The target is bleomycin resistance protein.

Target sequence: MPPKTTLLSTIPVLPTEDMARDVAWYAEKTGFTKVGGDDMYAILQRENLELHLQWHANTEDDPLLGGSVVRIHVENILPIFEEFVQRGTVSPQKLRMGTDWGTNEFGFYDPNKNAIFIMEDV

Starting minibinder sequence: GKYEIVESKVPDGELYLLRVKSKKGKEHLVRPLSSEASPGENPGDKAGFAISVERNGKTKTEWHFVEYSEDLEEQKKLILEEVEKILN

A model of the two together, with the target as the first chain:
């Protein structure tokens, strides 16, 4: 067989206006912790997944373009949901089972209004 | 039965979380669901809960329903009975 390209992953890059605040927020609220980068670009990681933060001044010439949506695929969503309730990231009533699009899921916003969903296929 | 409730959390009088354990020591978390958390169809006056189960070598979260009871101990009993059916 000839060698083929192997696709490994995709990495969301989310905007932040306050790198130090949001690195701390992600560690406390989601368990994604900084493993590299600098004050302008942080590499966050949890297990096998990466999520990057990119700083923006939030000015007319360097706008903070929030509103990104990230969907994180998991198996067995109940334990991570309970963890996120314990962290204060979501309230206990936010877990949705059997959505019309075929998932069990919950979601929340980061400080910049980027939406993060955790989801399990039904 | 084959399972017993080994912990229940009822912070404000509402069932929040159950932990059930088999005689062999395997534990399962049971999360009561609000009507907003249930699937798009509402099966009447039933109470929903989520539980992680193994199917075909994978662990998935399922949702199930029991009759609603405003008596907390009866509600726990109904849930435990359904859990035993699900996990057998």
């Amino acid at each position: 067989m000839p060698p083929k390209t192997t696709l490994l992953s995709t990495i969301p890059v989310l905007p932040t206006e306050d790198m130090a605040r949001d690195v701390a927020w992600y560690a406390e609220k989601t368990g994604f912790t900084k493993v590299g980068g600098d004050d302008m670009y942080a590499i966050l990681q949890r297990e096998n997944l990466e999520l990057h933060l990119q700083w923006h001044a939030n000015t007319e010439d360097d706008p903070l373009l929030g509103g990104s949506v990230v969907r994180i695929h998991v198996e067995n969503i109940l334990p991570i949901f309970e963890e996120f309730v314990q962290r204060g990231t979501v309230s206990p009533q936010k877990l949705r089972m059997g959505t019309d699009w075929g998932t069990n899921e919950f979601g929340f916003y980061d400080p910049n209004k980027n939406a993060i969903f955790i989801m399990e296929d039904v | 039965g084959k399972y017993e409730i080994v912990e229940s959390k009822v912070p404000d009088g509402e069932l929040y979380l159950l932990r059930v354990k088999s005689k062999k020591g395997k534990e399962h978390l049971v999360r009561p669901l609000s009507s907003e958390a249930s699937p798009g169809e509402n099966p009447g006056d039933k109470a929903g809960f989520a539980i992680s189960v193994e199917r075909n070598g994978k662990t998935k979260t399922e949702w199930h329903f029991v009759e609603y009871s405003e008596d907390l101990e009866e509600q726990k009993k109904l849930i435990l009975e359904e859990v035993e059916k699900i996990l057998n």

All structures here are computed rather than measured, so read every effect on binding as a prediction.

## Round 1: S38V

The S38V variant's predicted affinity rises far above that of the starting design. S38 sits in a binder loop and has no steady contact with the target. Valine just grazes target M97, and elsewhere binder L17 comes to rest against target E82. A nonpolar side chain plausibly suits the methionine better than a hydroxyl does, though such a light touch hardly explains so large a gain. S38V is carried forward.

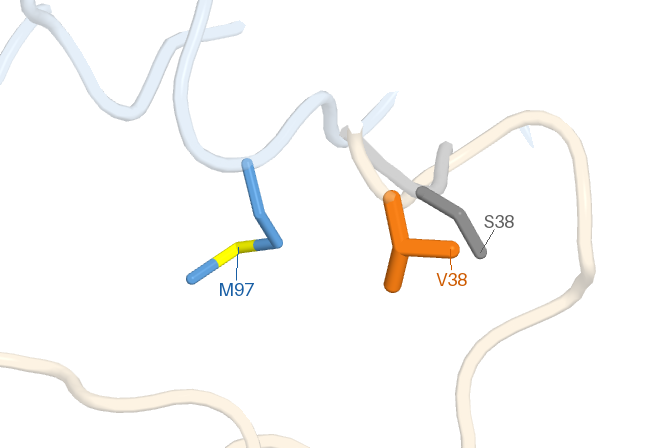
S38V beside target M97, with the old side chain in gray, the new one in orange and the target's residues in blue. Here and below, any dashes link polar atoms that lie close in one sampled model; the text follows the consensus of the predictions, so the two can differ.

## Round 2: P11E

For the P11E variant, we'd expect binding on par with the best design so far. Position 11 is on the binder's first strand, and neither proline nor glutamate holds a contact with the target in this design. The new charge has no evident partner, and P11 stays.

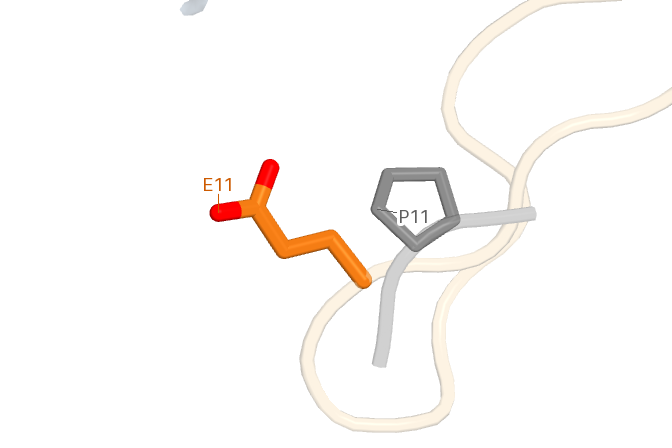
P11E, with no target residue near enough to be drawn.

## Round 3: A37E

The predicted outcome for A37E is a large loss of affinity against the best design so far. Binder A37, in the loop next to V38, makes a backbone-to-backbone hydrogen bond with target M97. Glutamate still leans on M97, but that bond is gone.

Other contacts shift too. Binder R31 loses its salt bridge to target E82, and binder A50 and T61 come away from target L78 and I77, respectively. A new salt bridge from binder K9 to target E82 and packing of binder Y16 against target F81 and V85 don't compensate. My reading is that a carboxylate fits poorly beside this target loop and pushes the binder out of position. A37 stays.

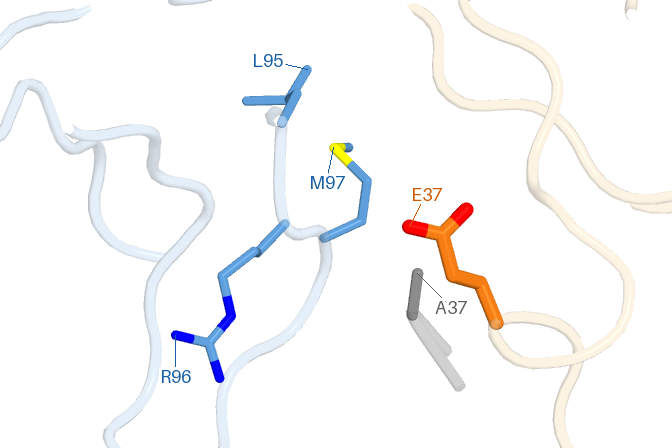
A37E near target L95, R96 and M97, with the old binder laid onto the new pose.

## Round 4: K58R

In the models, the K58R variant seems to bind about as strongly as the best design so far. K58, on binder strand 5, forms a salt bridge with target E75, and arginine forms it too. One long, positive side chain stands in for another with no apparent benefit, so the edit isn't kept.

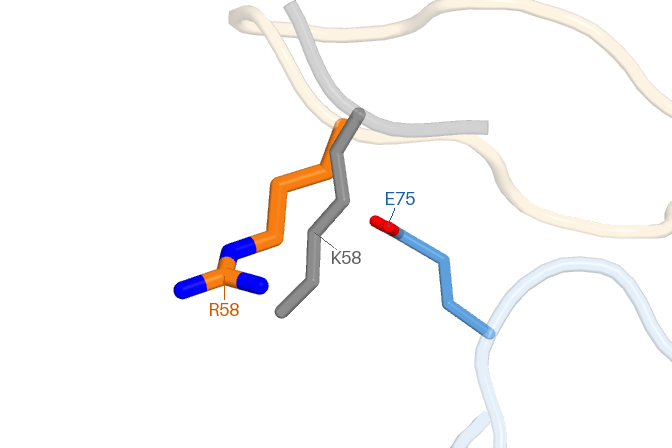
K58R alongside target E75.

## Round 5: W63H

After W63H, the binder is predicted to bind far more loosely than the best design so far. W63, on strand 5, lies across target M97, G98 and V122. The histidine variant can't be placed reliably on the target, so there are no new contacts to compare. Tryptophan's broad ring is good at covering nonpolar side chains and the exposed backbone at a glycine, and the smaller, more polar histidine probably can't do that job. W63 stays.

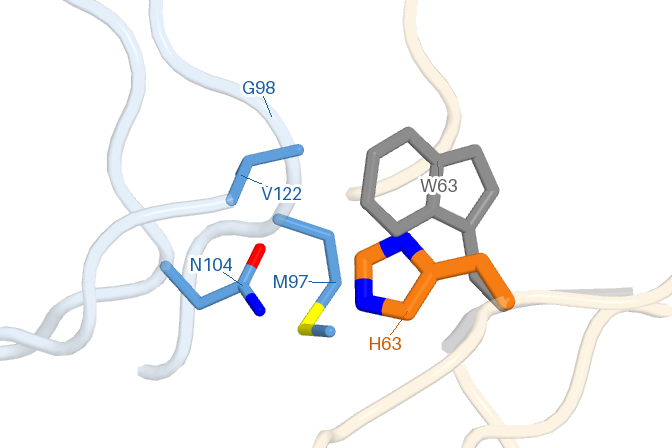
W63H with target M97, G98, N104 and V122, the variant laid onto the earlier design's pose.

## Round 6: Y16N

If Y16N is made, predicted binding is comparable to that of the best design so far. Y16, on binder strand 2, hydrogen-bonds to target E82 and rests against both E82 and target P92. Asparagine keeps only the P92 contact. That suggests the tyrosine's ring and its bond to E82 contribute little here, but nothing is gained either, and Y16 remains.

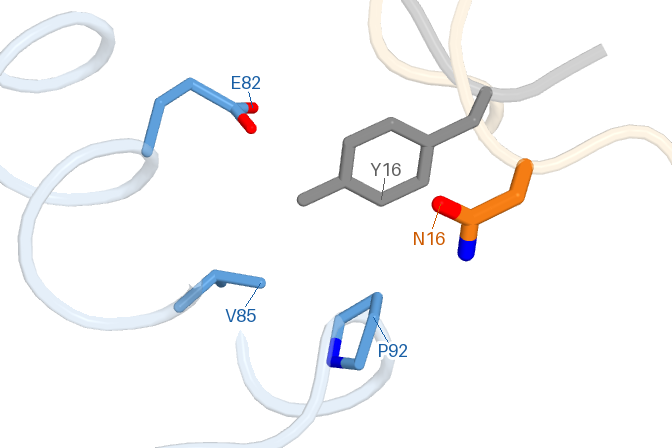
Y16N facing target E82, V85 and P92.

## Round 7: T61Y

The T61Y variant's computed affinity sinks far below that of the best design so far. T61, on binder strand 5, nestles among target I77, L78 and M97. It also hydrogen-bonds to target E120 and makes backbone hydrogen bonds with target N104 and E120. With tyrosine, no dependable bound arrangement emerges. A site this closely surrounded probably has no room for an aromatic ring, and the edit is dropped.

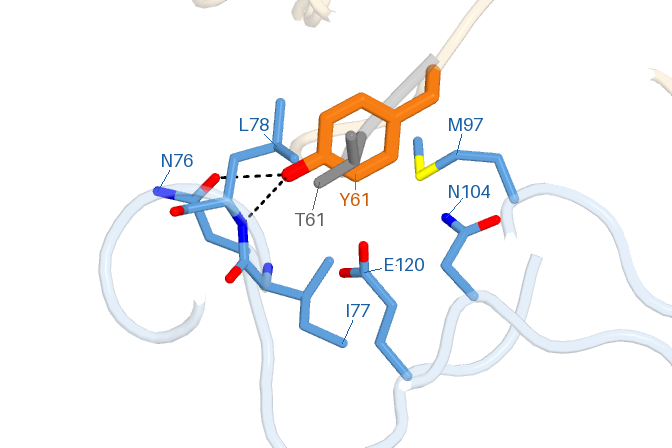
T61Y among target N76, I77, L78, M97, N104 and E120.

## Round 8: A50I

For the A50I variant, we'd expect much weaker binding than for the best design so far. The methyl group of A50, on binder strand 4, meets target L78 and M97. Isoleucine matches those neighbors chemically, yet the variant's position on the target becomes uncertain. The likely problem is size: if alanine already fills the gap, a branched side chain would hold the surfaces apart. A50 stays.

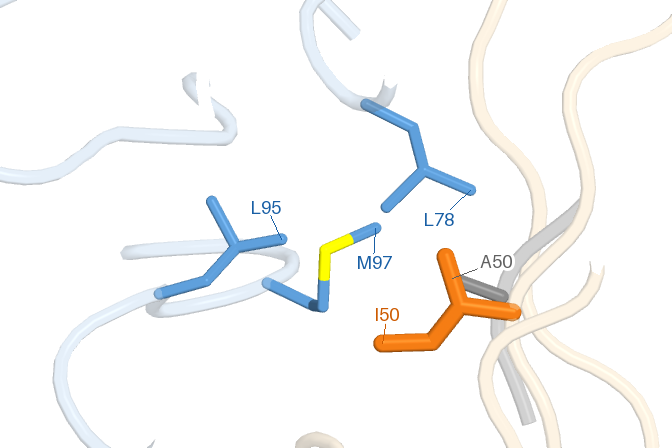
A50I opposite target L78, L95 and M97.

## Round 9: T61N

For T61N, the prediction is a large loss of affinity relative to the best design so far. Threonine's packing against target I77, L78 and M97 and its bond to target E120 give way to a complex too uncertain to interpret. Asparagine is near threonine in size, so bulk alone can't account for both edits at this position. The site seems to need threonine's compact pairing of a methyl for the nonpolar neighbors and a hydroxyl for the glutamate. T61 stays.

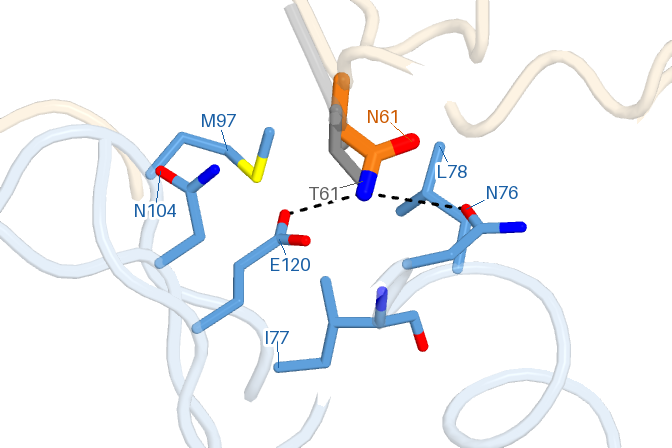
T61N surrounded by target N76, I77, L78, M97, N104 and E120.

## Round 10: A37L

The modeled A37L variant appears to bind less strongly than the best design so far. Leucine preserves the binder loop's backbone hydrogen bond with target M97, which may be why it costs less than glutamate does. The contacts don't explain the loss itself, though the larger side chain picks up nothing new. The edit isn't kept.

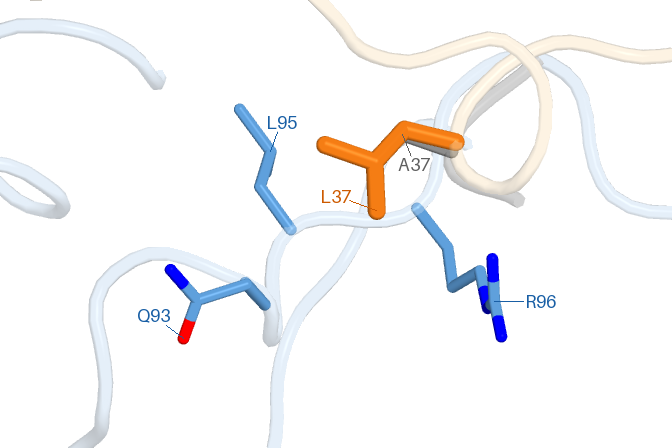
A37L next to target Q93, L95 and R96.

## Round 11: Y16R

After Y16R, the binder is expected to hold the target more loosely than the best design so far. Arginine keeps the contact with target P92 and gives up tyrosine's contacts with target E82, forming no salt bridge despite the opposite charges. Asparagine loses the same contacts at no predicted cost, so they can't be the whole reason. Arginine's length or charge may be unwelcome here. Y16 stays.

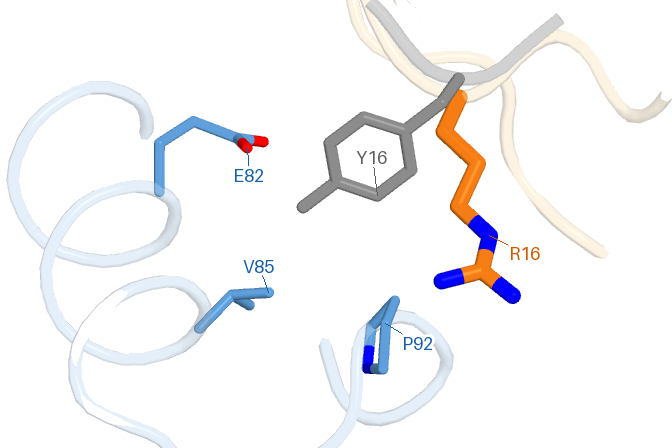
Y16R near target E82, V85 and P92.

## Round 12: K58G

With K58G, modeled binding is likely to be comparable to that of the best design so far. Glycine gives up the salt bridge and only brushes target E75. Since lysine, arginine and glycine all fare alike, the bridge seems to add little, as is common for ion pairs exposed to water. K58 is retained.

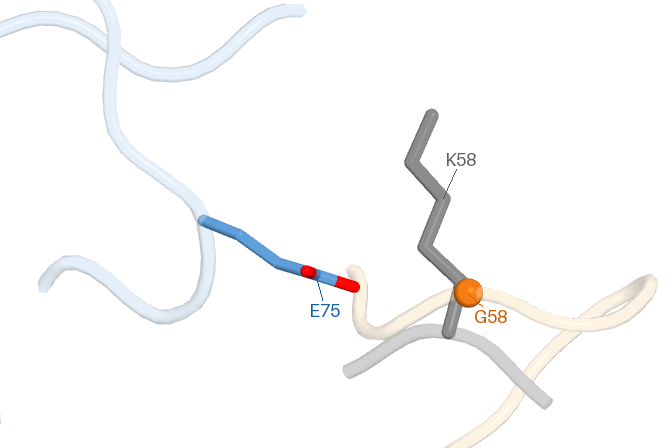
K58G beside target E75.

## Round 13: K60L

The K60L variant's predicted affinity stays level with that of the best design so far. K60, on binder strand 5, only skims target E120, D121 and V122, and leucine is just as lightly engaged with target N76 and E120. Neighboring side chains on a strand point opposite ways, which may be why this position tolerates a swap while binder T61 is so sensitive. The edit isn't carried forward.

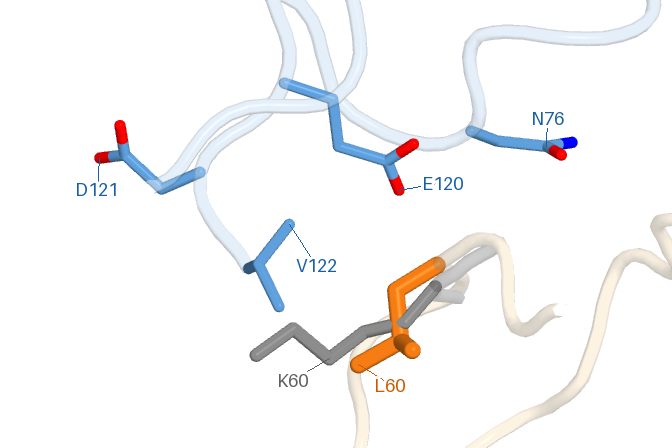
K60L with target N76, E120, D121 and V122.

## Round 14: A50L

We'd expect the A50L variant to bind far more weakly than the best design so far. Where alanine fits against target L78 and M97, leucine leaves the binder without a trustworthy placement. Leucine branches farther from the backbone than isoleucine and also fares very poorly, which points to volume as the shared problem. A50 stays.

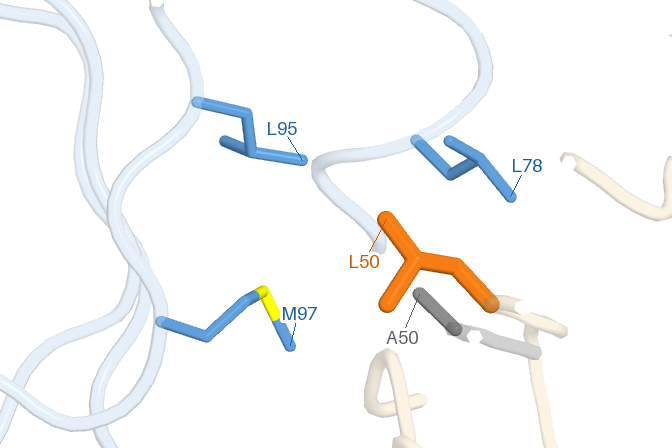
A50L facing target L78, L95 and M97.

## Round 15: R31I

The predicted outcome for R31I is a gain of affinity over the best design so far. R31, on binder strand 3, lies against target L78, forms a salt bridge with target E82 and hydrogen-bonds to the backbone of target P92. Isoleucine drops the polar contacts, keeps L78 and adds F81 on the same target helix.

Binder R19 takes over the salt bridge to E82, although binder E7 now sits near that like charge. Binder T61 loses its packing with target I77 and its backbone bonds with target N104 and E120. The net gain suggests that the helix's nonpolar face prefers a hydrophobic partner, at least when another residue can pair with E82. R31I joins S38V.

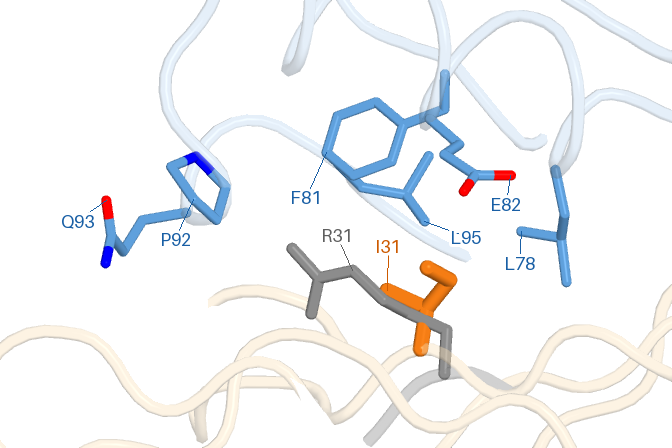
R31I with target L78, F81, E82, P92, Q93 and L95.

## Round 16: A37Q

Going by the models, the A37Q variant binds more strongly than the best design so far. Glutamine keeps alanine's backbone bond with target M97, adds hydrogen bonds to the backbone of target P92 and L95, and rests on target Q93. Around target E82, binder K9 replaces R19 in the salt bridge, binder Y16 regains its hydrogen bond and packing, and binder E7 is no longer close.

Glutamine's amide can donate hydrogen bonds to backbone carbonyls, which the side chains of glutamate and leucine cannot. That would fit all the results at this position, with the caveat that the other edits were made without R31I. A37Q is carried forward.

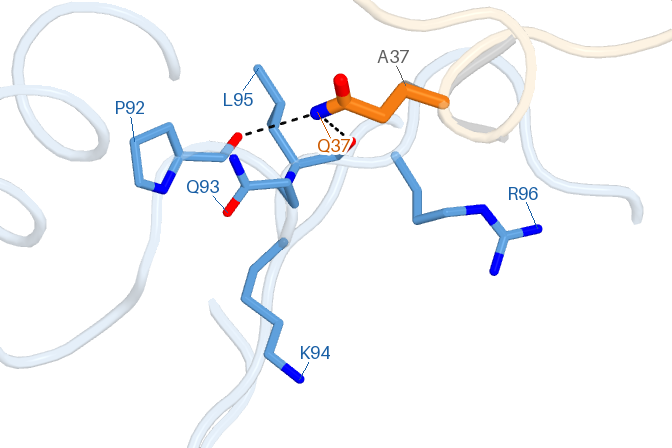
A37Q along target P92, Q93, K94, L95 and R96.

## Round 17: P11E

After P11E, the binder is predicted to bind tighter than the best design so far. Proline has no steady target contact, whereas glutamate now lies against target P92. Binder Q37 gains a hydrogen bond to the backbone of target Q93. At target E82, the salt bridge passes from binder K9 back to R19, binder Y16 lets go, and binder E7 is close again.

The same edit makes no predicted difference in round 2, so R31I and A37Q have presumably brought P92 within reach, though their roles can't be separated. The glutamate forms no salt bridge with the target, so its reach may matter more than its charge. P11E is kept.

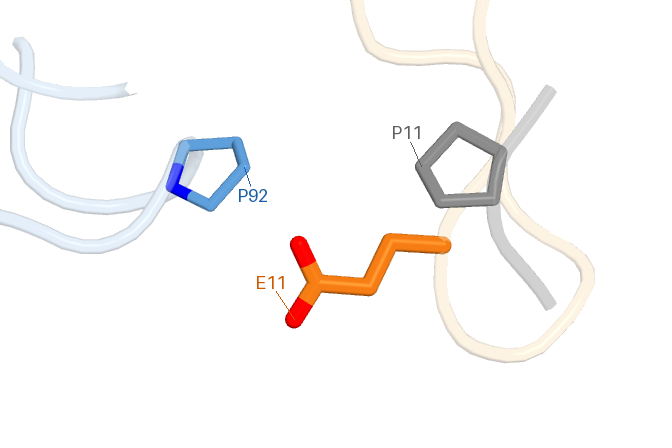
P11E beside target P92.

## What the predictions favor

The best design overall is P11E+R31I+A37Q+S38V. It has a confidently modeled interface and is predicted to bind far better than the start.

Final sequence: GKYEIVESKVEDGELYLLRVKSKKGKEHLVIPLSSEQVPGENPGDKAGFAISVERNGKTKTEWHFVEYSEDLEEQKKLILEEVEKILN

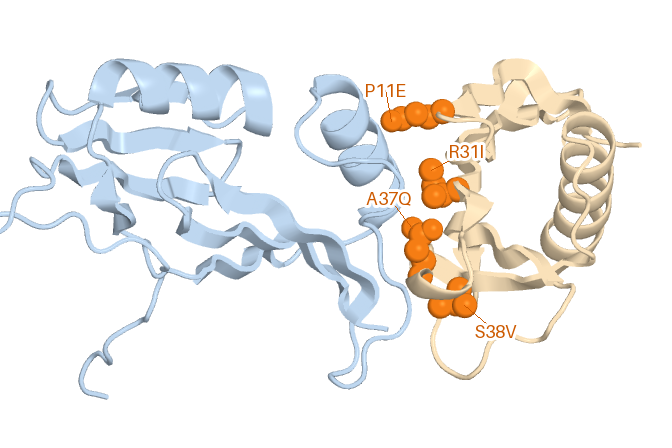
The whole final complex, with the target in pale blue, the binder in pale orange and the side chains of P11E+R31I+A37Q+S38V as orange spheres.

The predictions favor a closely fitted core around target L78 and M97. On the binder, that means a small alanine at 50, a threonine at 61 that both packs and hydrogen-bonds to target E120, and a broad tryptophan at 63 covering target M97, G98 and V122.

Around that core, they favor a hydrophobic residue at binder position 31 for target L78 and F81, and a valine at 38. Binder position 37 does best with glutamine, which bonds to the target loop's backbone while preserving the main-chain link to M97. With those in place, glutamate at binder position 11 helps too, so a neutral edit can be worth retrying once the interface has changed. Binder positions 58 and 60 seem to matter little, 16 accepts tyrosine or asparagine, and no particular salt bridge partner for target E82 looks essential.

The binder edits to avoid, by these predictions, are added bulk at 50, tyrosine or asparagine at 61, histidine at 63, glutamate or leucine at 37, and arginine at 16.